Mutation series on an antibody Fv against HypA

The starting design was an antibody Fv modelled against HypA, a hydrogenase maturation nickel metallochaperone from the Parcubacteria group.

Target sequence: MHDLHAADLILKLVLSKANENKLLAVKKIVLELGSVIEHGAAINPDNLAFNIKLLARSTPARNAEIVIKPAAGNSWKLAEIEGD

Starting design: VH: DVQLQESGPSLVKPSQTLSLTCSVTGDSVTSFMNSWIRKFPGNRLEYMGFVVYNGNAYYNPSLKSRISITRDTSKNQYYLDLNSVTTEDTATYYCANDYLEYWGQGTLVTVSA VL: DIVLTQSPATLSVTPGNSVSLSCRASQSIDSYLHWYQQKSHESPRLLIKYASERVSGIPSRFSGSGSGTDFTLSINSVETEDFGMYFCQQDMKPPLTFGGGTKLEIK

Folding the sequences together gives this model.
Amino acid sequence: MHDLHAADLILKLVLSKANENKLLAVKKIVLELGSVIEHGAAINPDNLAFNIKLLARSTPARNAEIVIKPAAGNSWKLAEIEGD
Amino acid sequence: DVQLQESGPSLVKPSQTLSLTCSVTGDSVTSFMNSWIRKFPGNRLEYMGFVVYNGNAYYNPSLKSRISITRDTSKNQYYLDLNSVTTEDTATYYCANDYLEYWGQGTLVTVSA
Amino acid sequence: DIVLTQSPATLSVTPGNSVSLSCRASQSIDSYLHWYQQKSHESPRLLIKYASERVSGIPSRFSGSGSGTDFTLSINSVETEDFGMYFCQQDMKPPLTFGGGTKLEIK
Repeated sequence: MHDLHAADLILKLVLSKANENKLLAVKKIVLELGSVIEHGAAINPDNLAFNIKLLARSTPARNAEIVIKPAAGNSWKLAEIEGD
Repeated sequence: DVQLQESGPSLVKPSQTLSLTCSVTGDSVTSFMNSWIRKFPGNRLEYMGFVVYNGNAYYNPSLKSRISITRDTSKNQYYLDLNSVTTEDTATYYCANDYLEYWGQGTLVTVSA
Repeated sequence: DIVLTQSPATLSVTPGNSVSLSCRASQSIDSYLHWYQQKSHESPRLLIKYASERVSGIPSRFSGSGSGTDFTLSINSVETEDFGMYFCQQDMKPPLTFGGGTKLEIK
């Protein structure tokens, strides 16, 4: 699970933004993912989603749908969260 | 400087629960990922699962509901429980840390009546 | 599950000669392929991560290459301490899987 650290950073941002917007549950997370290199390899979207779900199981994001859109460049961006 | 050491019984009877402890020194068990791996006779390695820093665990589907991996941060230890063992579970069991960079020395567990 | 097939199963070599060990994945794993050495009565030792990144402290005679489905571990000028088992491992997709190993033995 080579991108677990990236998943941790993303989840922490999601939870911070959820708190700022007073969401009690996060139902959808939309990420834009470029060619983010971690340990000599680009982060795979399916593996990233798996790791985010694993870390989120004890949080308000535990049931969130994760959508990862390809993007240009070499970084990731949290594009959107939805919840109630 | 991280060191891992497996401990537990070397002989377990069929149908019992195999319980092992991994003791970690030089780092915290709250490291990102803490794994169990086993090596069968004949040199086949199987990744069993891991527990992450927040206590969530992933288990190899091949072990289904027989496996549990937990941790105790106050003792800097994490644990393997494998239920309902058979002779097919005879193997050398290893604990390993983040990204399998540091491994314990391994402990042979024999399942025999 | 992603199957990793290592070949040959056994490789006999005279010290000083060079060898290549193959690992093939049943589907693309990009560069999420790692190589381990395990000598008799020892735990596995990580040699190469992410197909080609040598771990600190590993001698420069070890190198890795490949991406996708075909990967190679190369040992230039084998030394007597290099004999033992070599395993590849993928962490692209759960569950993590290992290859069946290549035994490197003295000719």

All structures, and all judgements of whether binding rose, fell or held, were computed rather than measured. Numbering is sequential along each chain.

The heavy chain lay mainly against the target's helices. Its Phe32 covered target Leu4, His5 and Asp8, while its CDR-H2 loop ran along target Phe50, Leu54, Leu55 and Arg57. The light chain faced the target loop from His39 to Asn44, and both chains met the target's N-terminal Met1 and His2.

1. Looked at heavy-chain Asn56Gln, where the asparagine hydrogen-bonded to the backbone of target Leu54. Predicted call: essentially no change in binding, so the starting design remained the parent sequence. The longer glutamine gave up that bond and rested against target Leu54 and Arg57, which may have offset the loss.

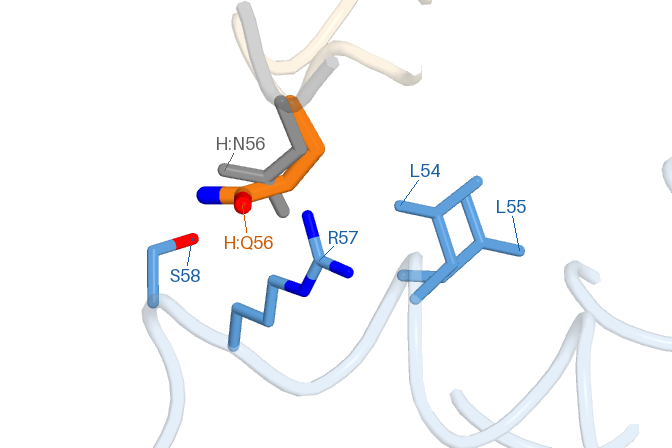
Heavy-chain Asn56Gln beside target Leu54, Leu55, Arg57 and Ser58, with the old side chain gray, the new one orange and target residues blue. Each close-up shows one of several predicted models, with close polar atoms joined by dashes; only those that persist from model to model count as bonds in the text.

2. Heavy-chain Tyr99Leu replaced a CDR-H3 ring that touched target Met1, His2 and His5 and hydrogen-bonded to His5 and the His2 backbone. Predicted binding held steady, and the parent sequence was kept. Leucine only grazed target His39, but new light-chain hydrogen bonds to target Asp3 and Asn47 possibly compensated.

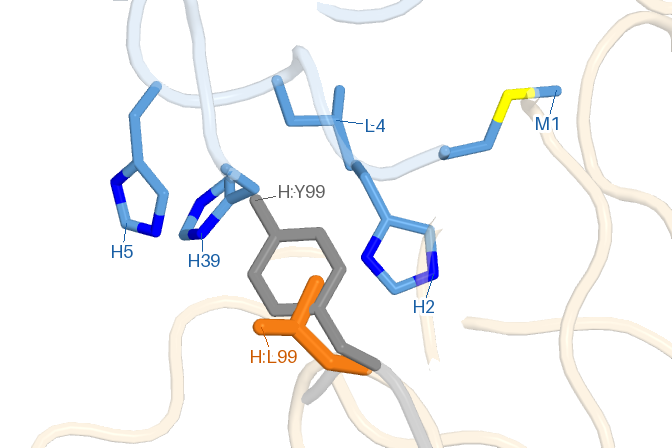
Heavy-chain Tyr99Leu with target Met1, His2, His5 and His39.

3. Entry: light-chain Met92Trp, at a CDR-L3 position that lay against target Asn44. The predicted effect was favorable, and this design became the parent sequence. Tryptophan kept the packing, and its backbone now hydrogen-bonded to Asn44. The rigid ring may have settled the loop in a position suited to that bond.

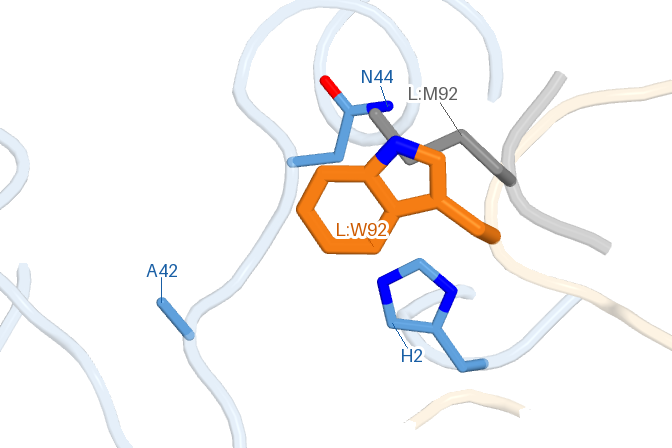
Light-chain Met92Trp with target His2, Ala42 and Asn44.

4. Looked at heavy-chain Phe32Asp, replacing the CDR-H1 ring over target Leu4, His5 and Asp8. Predicted call: reduced binding, and the mutation was dropped. Aspartate made no lasting target contact. It probably lacked the surface to cover this helix, and its negative charge would be a poor neighbor for target Asp8.

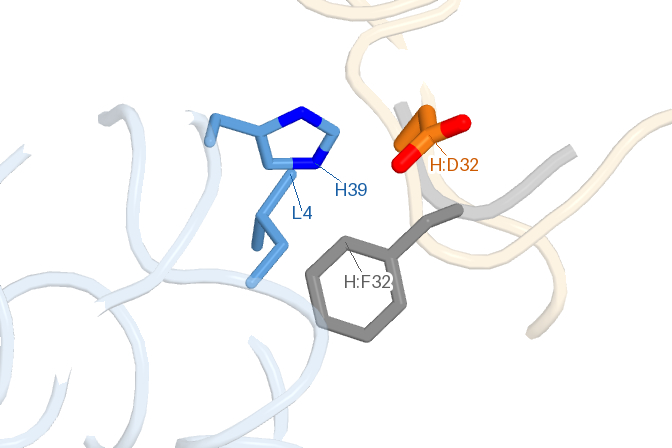
Heavy-chain Phe32Asp with target Leu4 and His39, the old binder superimposed on the new pose.

5. Heavy-chain Phe32Trp and Tyr58Arg changed both that ring and the tyrosine resting on target Phe50. Predicted binding deteriorated sharply, and the parent sequence stayed. The complex could not be modelled reliably, leaving no new contacts to interpret. Crowding by tryptophan and loss of aromatic packing on Phe50 were both plausible, but could not be separated.

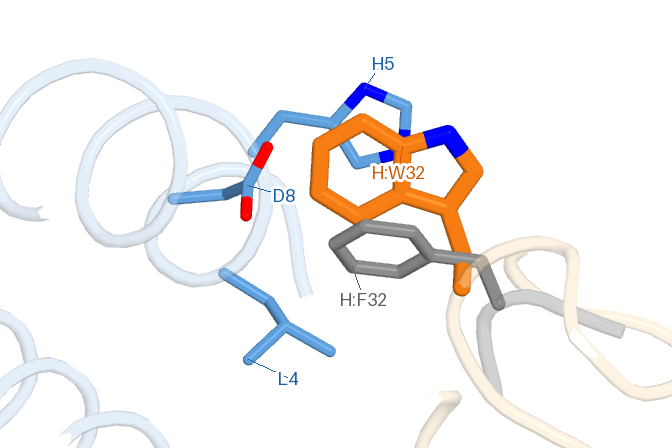
Heavy-chain Phe32Trp with target Leu4, His5 and Asp8.

6. Entry: heavy-chain Phe32Asn with Phe50Leu. The first ring covered the helix around target His5, and the second touched target Met1 and Leu54. The predicted effect was unfavorable, and neither mutation was kept. Asparagine found no stable partner, while leucine retained only Met1. Reduced hydrophobic coverage was the likely cost, though this design alone could not apportion it.

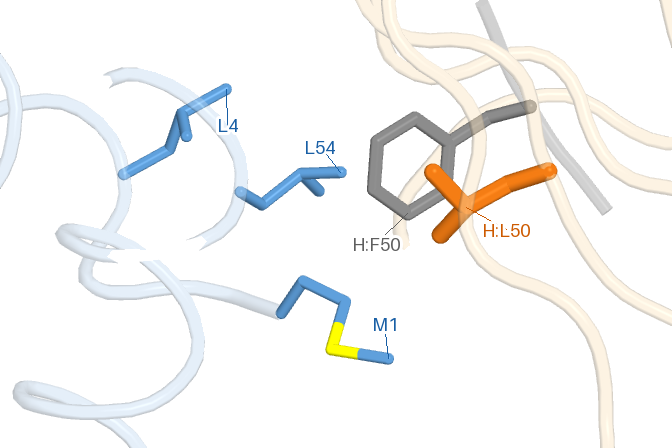
Heavy-chain Phe50Leu with target Met1, Leu4 and Leu54.

7. Looked at light-chain Tyr32Val, where the CDR-L1 tyrosine touched target His2 and Ala41 and hydrogen-bonded to the Ala42 backbone. Predicted call: enhanced binding, so Val32 joined Trp92 in the parent sequence. Valine still touched His2, light-chain Asp30 took over bonding to the Ala42 backbone, and light-chain Asp91 gained hydrogen bonds to the backbone of target Met1. The smaller side chain may have let these neighbors approach.

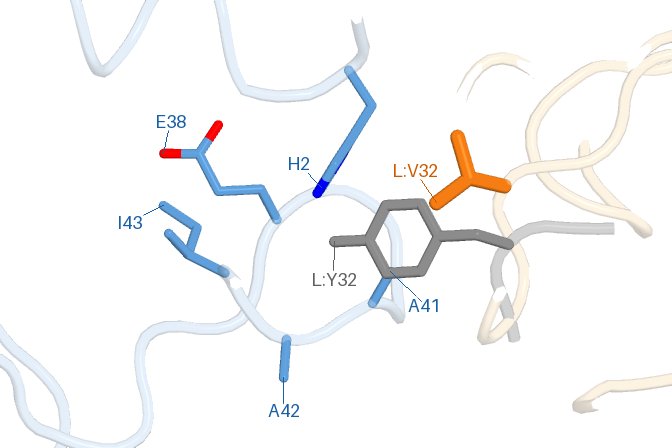
Light-chain Tyr32Val with target His2, Ala41 and Ala42.

8. Heavy-chain Phe32Thr and Tyr53His altered the ring on target Leu4, His5 and Asp8 and the tyrosine that packed against and hydrogen-bonded to Asp8. Predicted binding fell below that of the parent sequence, which was retained. Histidine preserved both interactions with Asp8, whereas threonine made no consistent contact. This pointed toward the missing phenylalanine, without isolating it.

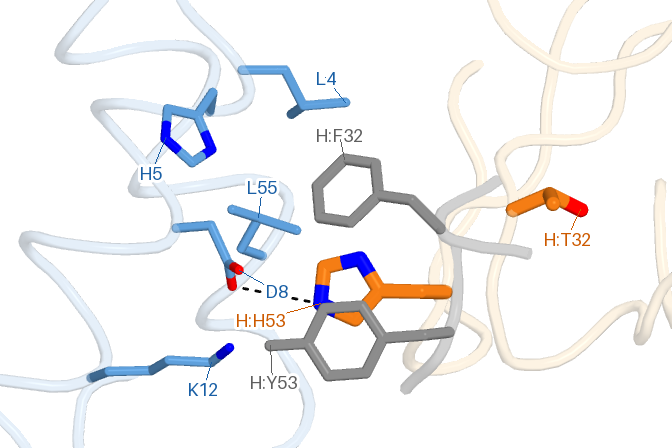
Heavy-chain Phe32Thr and Tyr53His with target Leu4, His5, Asp8, Lys12 and Leu55.

9. Entry: heavy-chain Asn54Val, at a residue hydrogen-bonded to the backbone of target Leu55. The predicted effect was strongly unfavorable, and the design was set aside. Valine, whose side chain cannot hydrogen-bond, only brushed target Asp8, Leu11 and Leu15. The Fv shifted, with heavy-chain Phe32 losing target Leu4 and Asp8 and heavy-chain Phe50 losing target Met1. The asparagine seemed to have helped hold the heavy chain in register.

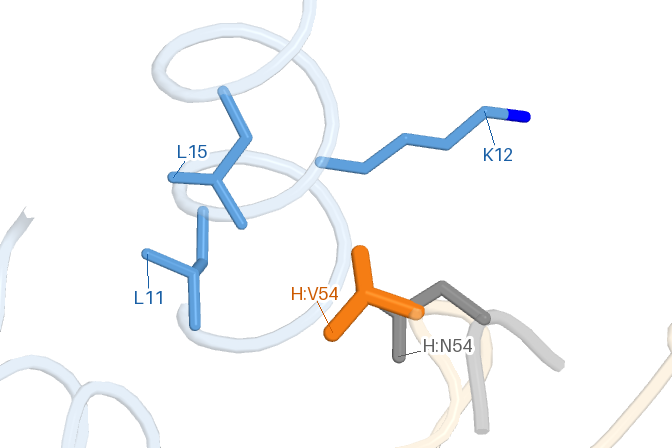
Heavy-chain Asn54Val with target Leu11, Lys12 and Leu15, the old binder superimposed on the new pose.

10. Looked at heavy-chain Tyr99Trp, where the tyrosine by now only skimmed target Met1, Leu4 and His5. Predicted call: little difference to binding, and the parent sequence stood. Tryptophan hydrogen-bonded to the Met1 backbone. Since leucine had also been neutral, the interface appeared to depend little on this side chain.

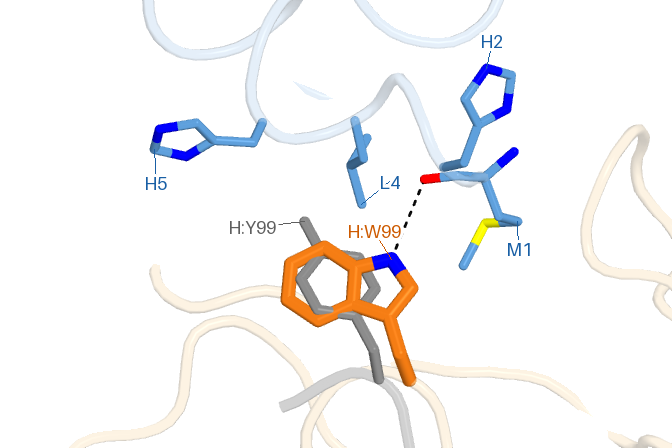
Heavy-chain Tyr99Trp with target Met1, His2, Leu4 and His5.

11. Heavy-chain Tyr53Ser and Asn56Tyr replaced the tyrosine on target Asp8 and an asparagine then hydrogen-bonded to target Ser58 and the Leu54 and Leu55 backbone. Predicted binding dropped steeply, and both mutations were discarded. No dependable pose emerged. Serine may have been too short to reach Asp8, or tyrosine too bulky at the helix end, but neither was tested alone.

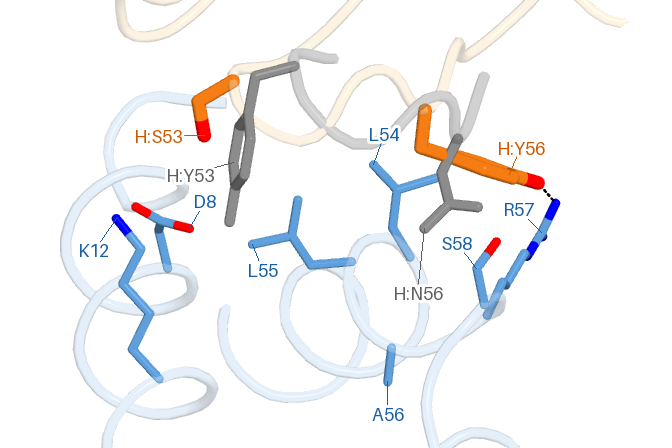
Heavy-chain Tyr53Ser and Asn56Tyr with target Asp8, Lys12 and Leu54 through Ser58.

12. Entry: heavy-chain Phe50Leu alone, shrinking the side chain on target Met1 and Leu54. The predicted effect was neutral, and the parent sequence was unchanged. Leucine kept Met1 and lost Leu54, while heavy-chain Tyr99 picked up target His2. A smaller hydrophobic residue apparently sufficed, which implicated Phe32Asn in design 6, although the parent sequence had changed since then.

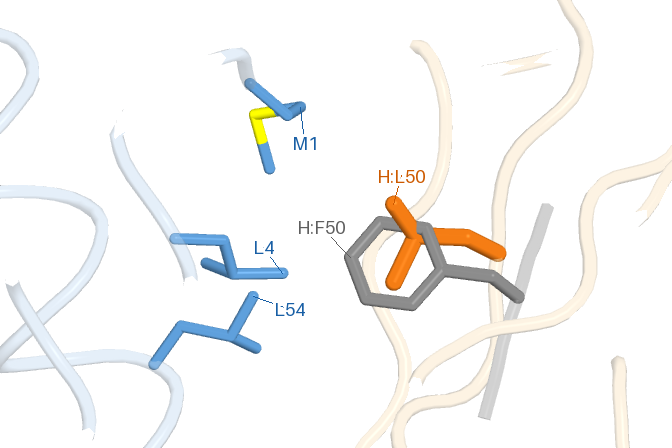
Heavy-chain Phe50Leu beside target Met1, Leu4 and Leu54.

13. Looked at heavy-chain Val52Tyr, where valine sat against target Leu55. Predicted call: greatly reduced binding, so valine stayed. Tyrosine reached target Leu4 and Leu54 as well as Leu55, but backbone hydrogen bonds from light-chain Asp91 to target Met1 and from light-chain Trp92 to target Asn47 disappeared. The large ring may have acted as a wedge, adding local contact while disturbing the wider fit.

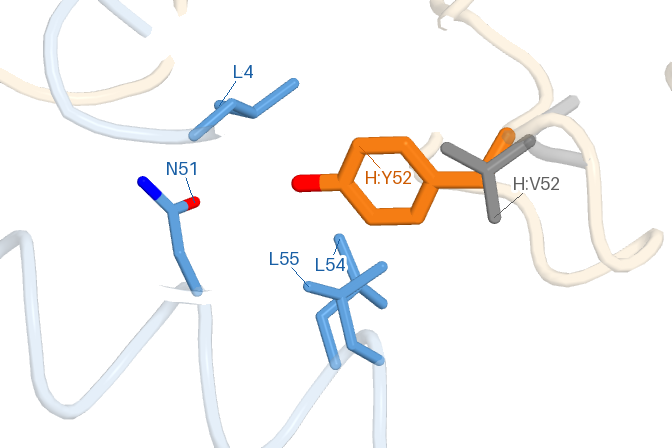
Heavy-chain Val52Tyr with target Leu4, Asn51, Leu54 and Leu55.

14. Heavy-chain Tyr53Trp and light-chain Ser31Trp enlarged the residue bonded to target Asp8 and a serine that scarcely met target Gly40 and Ala41. Predicted binding deteriorated severely, and neither was adopted. The light-chain tryptophan lay along target Gly40 to Ala42 and hydrogen-bonded to the Gly40 backbone, but the heavy-chain tryptophan only grazed target Asp8 and Lys12. Losing the hold on Asp8 may have outweighed the new loop contacts, though either mutation could have contributed.

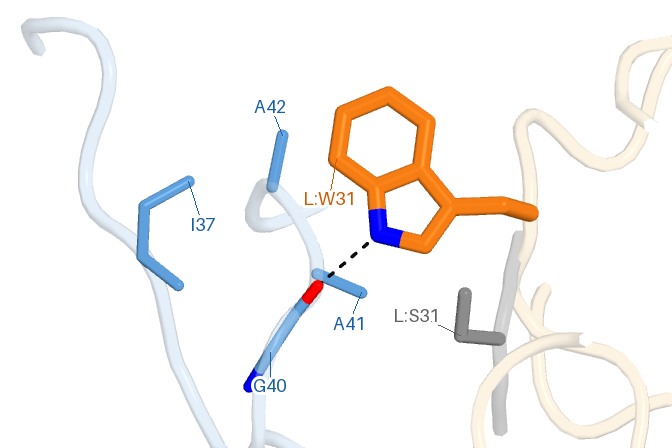
Light-chain Ser31Trp with target Ile37, Gly40, Ala41 and Ala42.

15. Entry: heavy-chain Asn56Arg, at the residue bonded to target Ser58 and the Leu54 and Leu55 backbone. The predicted effect was strongly unfavorable, and asparagine was retained. The modelled complex was too uncertain to supply contacts. Because glutamine had been tolerated, arginine's greater length or its positive charge near target Arg57 seemed a likelier cause than lost hydrogen bonding alone.

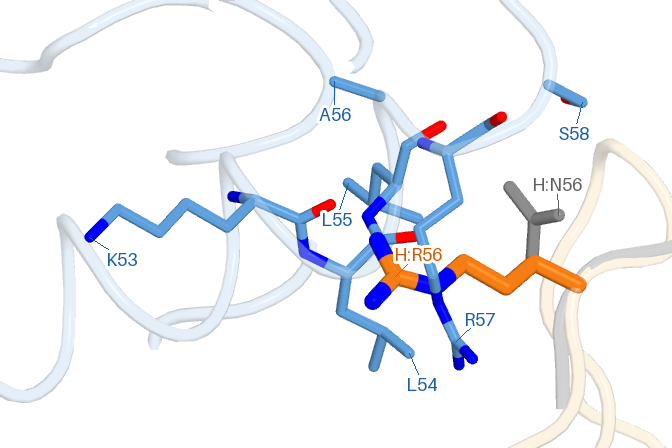
Heavy-chain Asn56Arg with target Lys53 through Ser58, the variant superimposed on the earlier design's pose.

16. Looked at light-chain Tyr50Ser, removing a CDR-L2 ring that lay against target His2 and His39. Predicted call: reduced binding, so tyrosine stayed. Serine touched target Gly40 and Ala41 and hydrogen-bonded to the backbone from His39 to Ala41. However, light-chain Asp30 lost target Ala41 and Ala42, and light-chain Asp91 lost its backbone bond to target Met1. The new bonds apparently did not repay these losses and the missing ring packing.

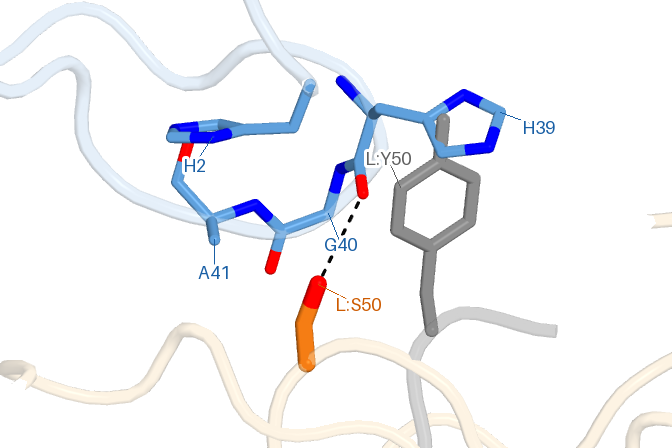
Light-chain Tyr50Ser with target His2, His39, Gly40 and Ala41.

17. Light-chain Glu53His changed a glutamate in marginal contact with target His39. Predicted binding deteriorated versus the parent sequence, which was kept. Histidine made only glancing contact with target His39 and Gly40, and light-chain Asp30 no longer rested on target Ala41. These small changes did not clearly explain the result, although an acidic neighbor may suit His39 better.

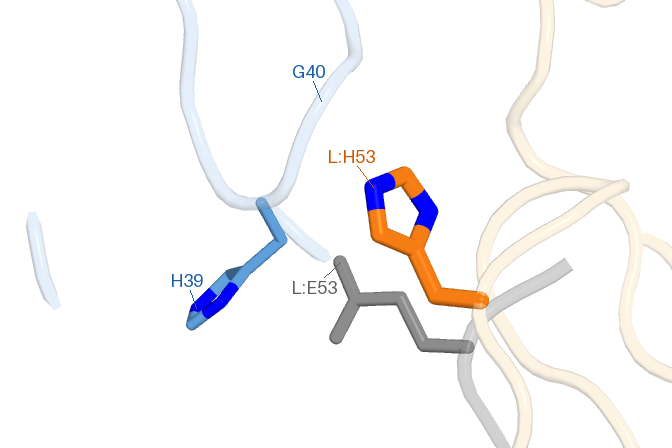
Light-chain Glu53His with target His39 and Gly40.

18. Entry: heavy-chain Met33Ala with light-chain Pro94Met. The original methionine hardly reached target Leu4, and the proline packed against target Met1 and Phe50. The predicted effect was favorable, and both mutations were carried forward. Alanine lightly touched target Met1 and Leu4, while the new methionine's backbone hydrogen-bonded to target Asn47. Hydrogen bonds also formed from heavy-chain Asp98 to target His5 and from light-chain Tyr50 to target His2. Light-chain Asp91 lost its backbone-to-backbone bonds with target Met1 and His2 but gained a side-chain bond to the His2 backbone. The pair may have let the loops resettle around the target's N-terminus, and neither mutation could be credited alone.

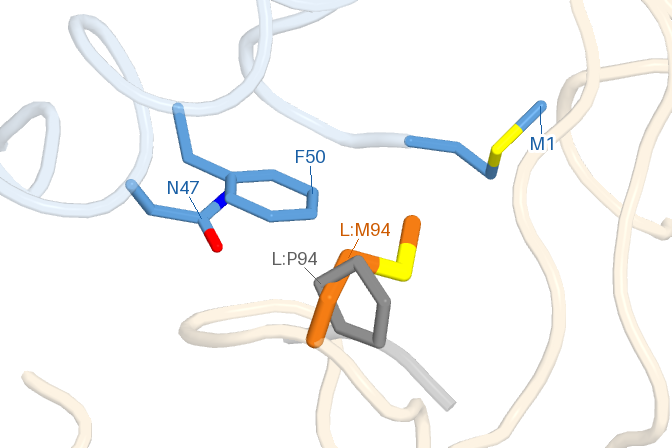
Light-chain Pro94Met with target Met1, Asn47 and Phe50.

The best design overall was design 18, carrying heavy-chain Met33Ala and light-chain Tyr32Val, Met92Trp and Pro94Met. It was predicted to bind far better than the starting design, and its interface was modelled with confidence.

Final design: VH: DVQLQESGPSLVKPSQTLSLTCSVTGDSVTSFANSWIRKFPGNRLEYMGFVVYNGNAYYNPSLKSRISITRDTSKNQYYLDLNSVTTEDTATYYCANDYLEYWGQGTLVTVSA VL: DIVLTQSPATLSVTPGNSVSLSCRASQSIDSVLHWYQQKSHESPRLLIKYASERVSGIPSRFSGSGSGTDFTLSINSVETEDFGMYFCQQDWKMPLTFGGGTKLEIK

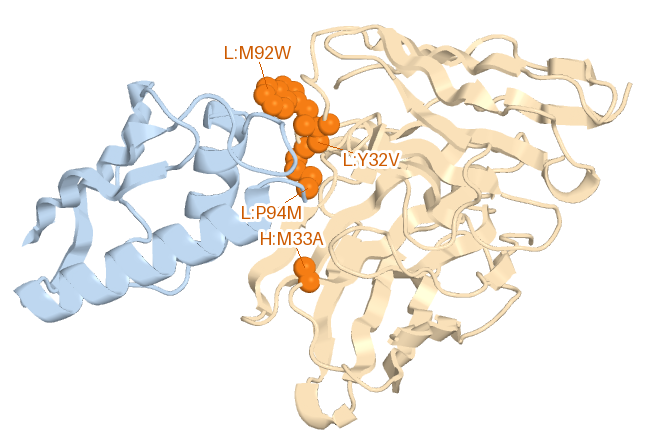
The whole final complex, with the target pale blue, the binder pale orange and side chains that differ from the start as orange spheres.

On the target's helices, the predictions favored aromatic coverage beside compact residues. Heavy-chain Phe32 covered target Leu4, His5 and Asp8, and every design replacing it fared worse, although only aspartate was tested alone. Heavy-chain Tyr53 supplied a ring and a hydrogen bond to target Asp8. Around target Leu54 and Leu55, the favored heavy-chain residues were a small hydrophobic valine at 52, a backbone-bonding asparagine at 54 and a neutral amide at 56. Heavy-chain position 50 accepted phenylalanine or leucine against target Met1, and position 99 accepted tyrosine, leucine or tryptophan.

At the target's N-terminus and His39 to Asn44 loop, the predictions favored a light chain with compact valine at 32, tryptophan at 92 against target Asn44, tyrosine at 50 against target His2 and His39, and glutamate at 53 beside His39. Light-chain Asp30 and Asp91 bonded to the target's backbone, and heavy-chain Ala33 with light-chain Met94 was favored as a pair.

The predictions argued against small polar residues at heavy-chain 32, a bulky ring at heavy-chain 52, valine at heavy-chain 54, arginine at heavy-chain 56 and removal of the light-chain Tyr50 ring. Added contacts at a mutated residue did not ensure better predicted binding, so each gain had to be weighed against what the rest of the interface lost.